# Mutating a minibinder against a DinB family protein

Our target is a DinB family protein from Bacillales.

Target sequence: MLSKPNDNEFAPYYEEYINMVPEGGLLEILNDSLAETISLFKGISEQKSMYQYAPDKWTIKEVLGHMTDTEIIMCYRLLRIGRGDATPLTGFDEDTYVKAACFNDRTLENLLDSFIITRQATLNLIKSLRSGDWVNTGTANEQIATPRAIAYIIAGHEMHHRKILEERYLRRA

Starting binder: NEAKKILKAIRRAMGKILAILIKAFSKLAEKIGDPKKARKFMIKATKFVGELNQSFNKAMEKIEEALQ

The two are predicted to dock like this:
């Protein structure tokens, strides 16, 4: 599991996320990205965490909660496809989840703790998978996926949202 | 290099083929009235697609091995 997935391992929609992931060992990349995400959110006040850059956009809290929900779902897919389970896996409606979760009722610190715990579970699962598991092919949301592709999507999805936070919510130089 | 670009194009074409097969099998599953039978059909279809992709990957490895 040392290289990026090939084009026959994921739906085209995910190519952008996978392309955001730098070269290197995936476990190191995920740990480094976690550290960057922690640093980003620790610099945000509780008051600022309710900010939306436009009326119909998520708050910073909701972005973080969505990142956690998505990683949980992707980790579930990683597990099932990694185990060779050919059951077609469903998609999920991220807006419905954010609405139902009421992330704004939780502190930013609490939401960040949830993200950290989720990442630790992801890392533990990745370490446990065997070399042959990484190229099993399954489906999620009626699209092909391999465990290798899912693991890269986890990293790229985090990087994508961190970039959005920096560019749209925080407007840092 | 040129060989790397051609190999990437071949893998992208396979990705498109797999997507077409999954979509076609999903349409066939919609014709099955019993939801449990439809799900079992899609499990078999997903297995077939997975085995096809594994066979493709083995063939690509041999092609890459033959290239300089």

Every structure and outcome we discuss is computed by a structural model, so the effects are plausible but have not been measured.

## Round 1: V49Y

Our starting binder is the first template, the best design so far, on which each round builds. Its Val49, on helix 2, only grazes the target's Ile144, and here it becomes tyrosine.

The mutation is predicted to be harmless. The ring rests against the target's Ala86, and the binder's Lys8 gains a salt bridge to the target's Glu15, but neither brings a clear benefit. We keep valine.

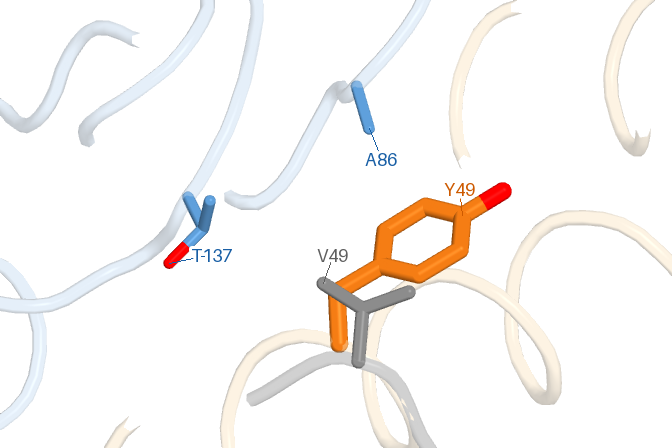
V49Y near the target's Ala86 and Thr137, with the old binder laid onto the new pose, the old side chain gray, the new one orange and target residues blue. Dashes in these pictures mark polar contacts in a single prediction; the text counts only contacts that most of the models share.

## Round 2: N53F

The binder's Asn53, also on helix 2, hydrogen bonds to the target's Asn8, including its backbone, and to Thr137. What happens with phenylalanine here?

It is expected to hurt badly, and the model cannot place the binder with confidence. A phenyl ring cannot make those hydrogen bonds, so it probably leaves polar target groups without a partner.

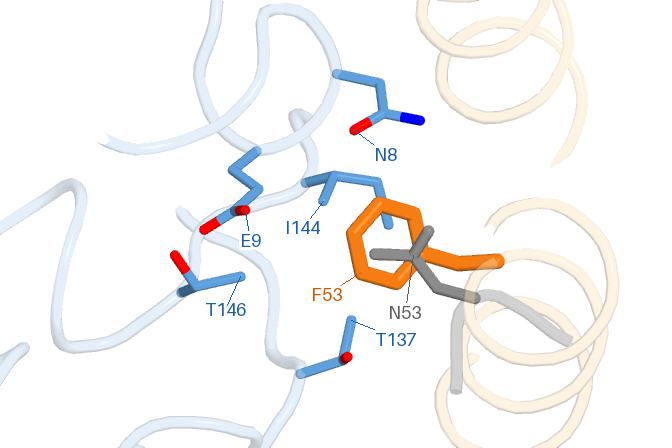
N53F with the target's Asn8, Glu9, Thr137, Ile144 and Thr146.

## Round 3: N53E

Take the same link to the target's Asn8 and Thr137, and substitute glutamate.

This variant is expected to be a much weaker binder, again without a reliable pose. Glutamate is longer, charged and unable to donate hydrogen bonds. Both substitutions suggest that the site needs asparagine's compact amide, which can donate as well as accept.

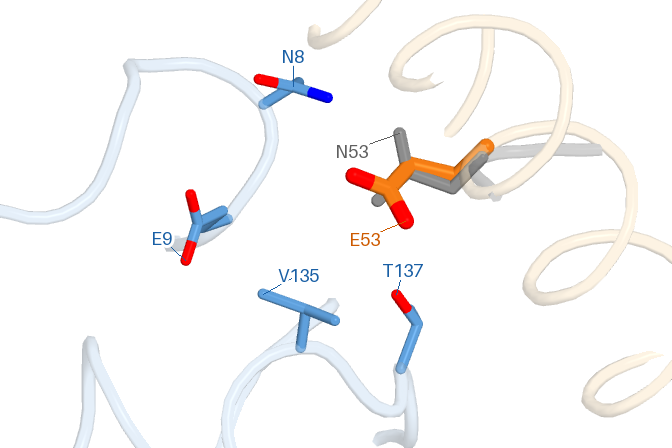
N53E, laid onto the earlier design's pose, with the target's Asn8, Glu9, Val135 and Thr137.

## Round 4: V49K

We return to the binder's Val49 and its faint contact with the target's Ile144, this time with lysine.

The mutation is predicted to be very harmful, and no dependable pose emerges. Since tyrosine fits, size alone is an unlikely cause. The cost may lie in putting a charge beside a hydrophobic part of the target.

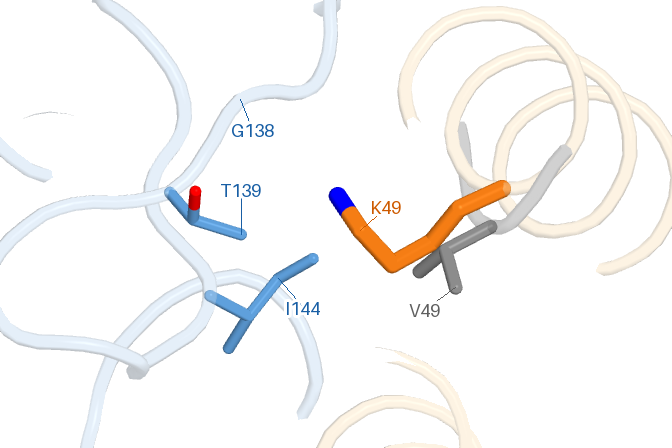
V49K with the target's Gly138, Thr139 and Ile144.

## Round 5: Q54K

Gln54, on the binder's helix 2, just brushes the target's Val135 and Asn136. It too becomes lysine.

This is expected to make little difference. Lys54 makes no lasting contact with the target, so its charge can presumably stay in water. The template is unchanged.

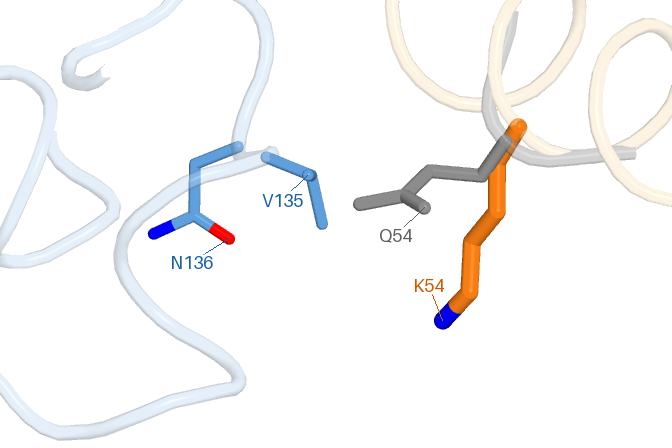
Q54K with the target's Val135 and Asn136.

## Round 6: R12N+F56T

The binder's Arg12, on helix 1, lies against the target's Asp7 and forms salt bridges with Asp7 and Glu15. Its Phe56, on helix 2, leans on the target's Asn8. They become asparagine and threonine.

We expect a far weaker binder, and its placement becomes uncertain. Losing the positive charge or the broad ring could each be costly, but we cannot separate the two.

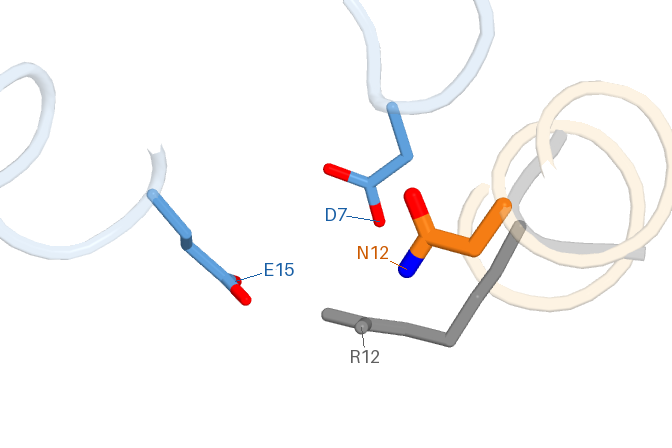
R12N, laid onto the earlier design's pose, with the target's Asp7 and Glu15.

## Round 7: R11Y

Arg11, on the binder's helix 1, rests on the target's Asn6 without forming a salt bridge. Now it becomes tyrosine.

The mutation is predicted to be very helpful. Tyr11 covers both Asn6 and Asn8 of the target, and a flat ring probably suits these loop amides better than a flexible, charged chain. The binder's Lys8 also reaches the target's Glu15, although that brought no clear gain in round 1. R11Y joins the template.

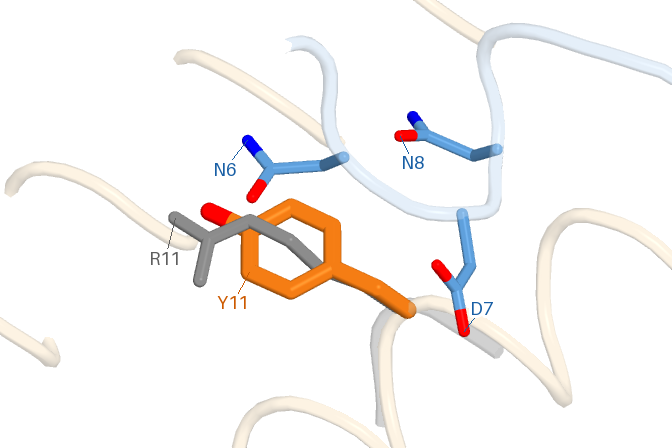
R11Y with the target's Asn6, Asp7 and Asn8.

## Round 8: S26K

Further along helix 1, the binder's Ser26 has no persistent target contact. We replace it with lysine.

This is expected to hurt considerably. Lys26 meets the target's Pro88, but the binder shifts, and its Lys8 and Arg12 lose their salt bridges to the target's Asp7. Accommodating the longer side chain may cost better contacts elsewhere.

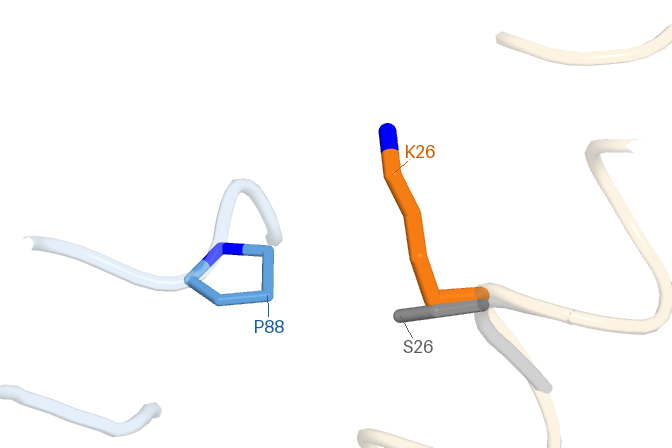
S26K with the target's Pro88, the old binder laid onto the new pose.

## Round 9: K8R+R39Y

The binder's Lys8 pairs with the target's Asp7 and Glu15, while its Arg39, on helix 2, sits near a like charge, the target's Arg80. They become arginine and tyrosine, respectively.

Together they are predicted to be harmless. Arg8 hardly reaches Asp7, while Tyr39 removes the like charge and settles on the target's Thr87. A loss and a gain may be cancelling. Neither mutation is kept.

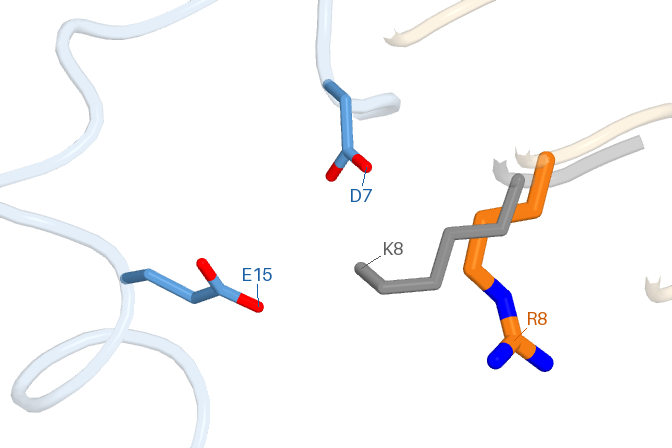
K8R with the target's Asp7 and Glu15.

## Round 10: L18Q+Q54K

Leu18, on the binder's helix 1, packs against the target's Ile144, and Gln54 skims the target's Val135 and Asn136. They become glutamine and lysine.

The result is expected to be a weaker binder. Gln18 still touches Ile144 and hydrogen bonds to the backbone of the target's Asn8, but the binder's Asn53 loses its own bond to that backbone. Lys54 again finds no steady partner. Since Q54K alone changed little in the starting binder, suspicion falls on Gln18, which may compete with Asn53.

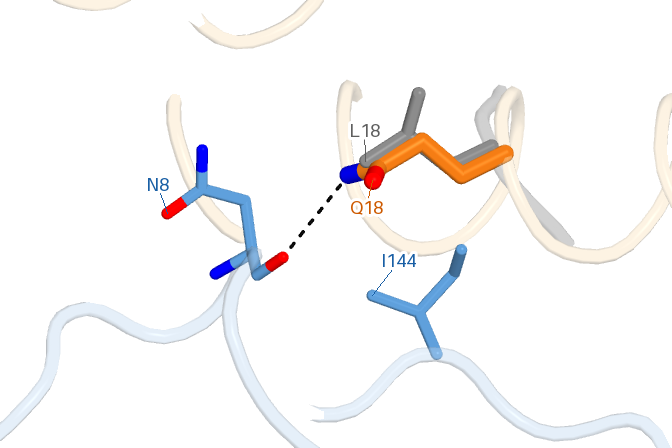
L18Q with the target's Asn8 and Ile144.

## Round 11: T46N

Thr46, on the binder's helix 2, sits against the target's Ala86 and Gly138. Here we try asparagine.

The mutation is predicted to be very harmful. Asn46 stays on Ala86 and hydrogen bonds to the backbone of the target's Gly84, but the binder moves, and its Lys8 and Arg12 lose their salt bridges to the target's Asp7. The new bond apparently cannot make up for that.

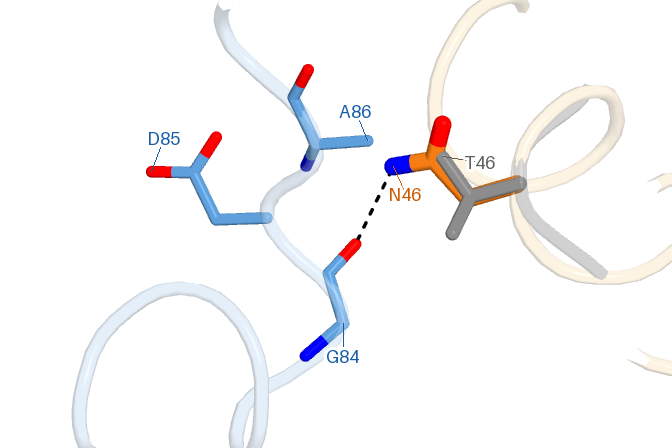
T46N with the target's Gly84, Asp85 and Ala86, the old binder laid onto the new pose.

## Round 12: V49T+N57F

The binder's Val49, lightly touching the target's Ile144, becomes threonine. Its Asn57, which hydrogen bonds to the target's Asn8, becomes phenylalanine.

This pair is expected to hurt a great deal. Thr49 hydrogen bonds to the target's Thr137, and Phe57 lies across Asn6, Asn8 and Glu9. However, the pose changes, and helix 2 loses packing on the target's Ala86 and Gly138. Either mutation could be responsible.

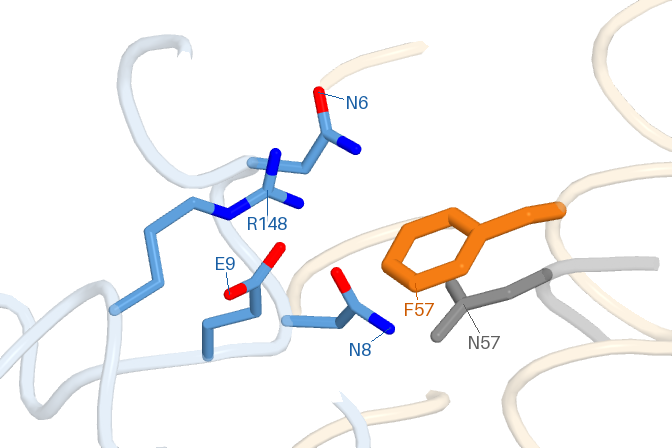
N57F with the target's Asn6, Asn8, Glu9 and Arg148.

## Round 13: T46N+G50A

The binder's Thr46, against the target's Ala86 and Gly138, again becomes asparagine. One helical turn away, Gly50, which scarcely touches the target's Thr137, becomes alanine.

This design is expected to be a stronger binder. Ala50 packs on Thr137, and Asn46 now hydrogen bonds to the target's Thr139 and the backbone of Ala86. Compared with round 11, the only difference is a methyl group, which may steady the helix and seat it so that asparagine finds suitable partners. We have not seen G50A alone. Both mutations enter the template.

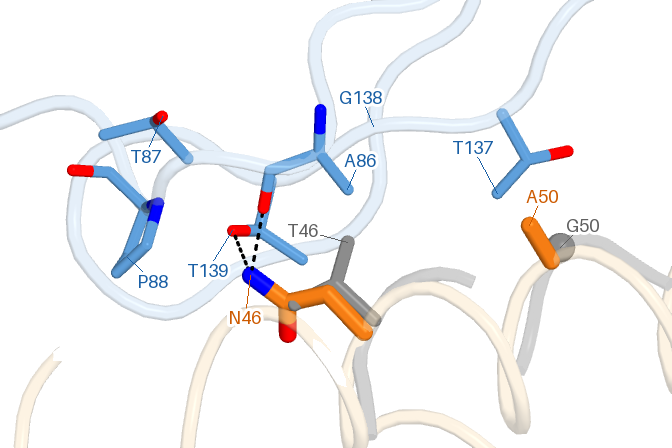
T46N+G50A with the target's Ala86, Thr87, Pro88, Thr137, Gly138 and Thr139.

## Round 14: G15T+S26H

On the binder's helix 1, Gly15 grazes the target's Asp7 and Asn8, and Ser26 now just reaches the target's Glu142. They become threonine and histidine.

The combination is predicted to be harmful. Thr15 hydrogen bonds to the backbone of the target's Asp7 and Asn8 and touches Pro12, while His26 rests on Glu142. These added contacts do not explain the decline, and we keep neither mutation.

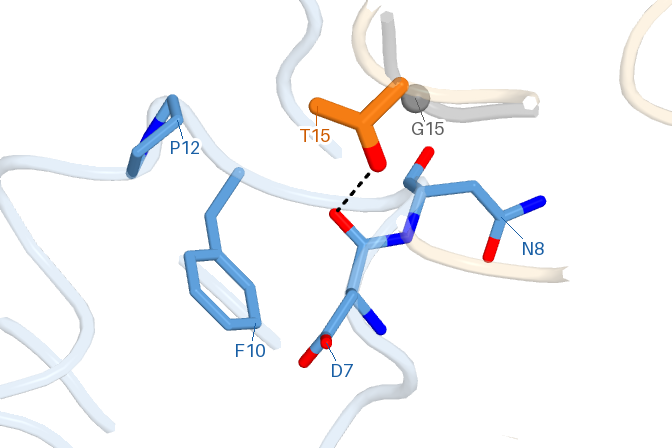
G15T with the target's Asp7, Asn8, Phe10 and Pro12.

## Round 15: R39K+I43Q

The binder's Arg39, near the target's Arg80, becomes lysine. Its Ile43, in light contact with the target's Ala86, Thr87 and Pro88, becomes glutamine.

We expect a much weaker binder. Neither new side chain holds a target contact, the pose shifts, and the binder's Lys8 and Arg12 lose their salt bridges to the target's Asp7. Isoleucine's hydrophobic surface may matter, but the pair cannot tell us.

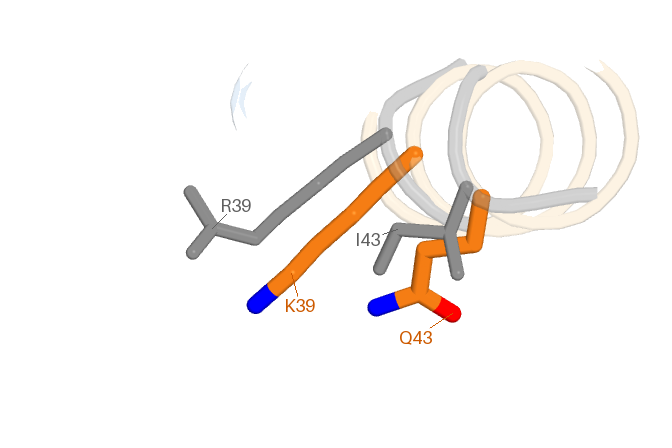
I43Q and R39K, with the old binder laid onto the new pose and no target residue close enough to draw.

## What this target wants

The best design comes from round 13 and carries R11Y+T46N+G50A. It is expected to be a much stronger binder than our starting point, and its interface is modelled with confidence.

Final binder: NEAKKILKAIYRAMGKILAILIKAFSKLAEKIGDPKKARKFMIKANKFVAELNQSFNKAMEKIEEALQ

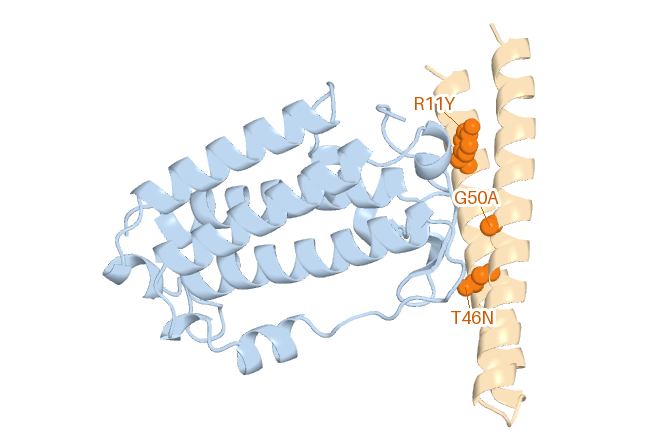
The final complex, with the target pale blue, the binder pale orange and side chains that differ from the start as orange spheres.

The predictions favor a binder that surrounds the target's loop from Asn6 to Asn8. That means an aromatic ring at binder position 11, asparagine at 53, and the retained Met14, Phe56 and Asn57 against Asn8. The binder's Lys8 and Arg12 supply positive charges for the target's Asp7 and Glu15.

On the target's strands, the predictions favor hydrophobic cover for Ile144, supplied by the binder's Leu18 and Ile22. The binder's Met42 and Lys47 rest on the target's Pro88 and Ala86, respectively. Nearby, a small alanine at binder position 50 suits the target's Thr137, and asparagine at 46 is favored only in its company.

The predictions argue against replacing the binder's Asn53, putting lysine at 26 or 49, or making 18 polar. Above all, they warn against gaining a local contact at the price of shifting the binder and breaking its salt bridges to the target's Asp7.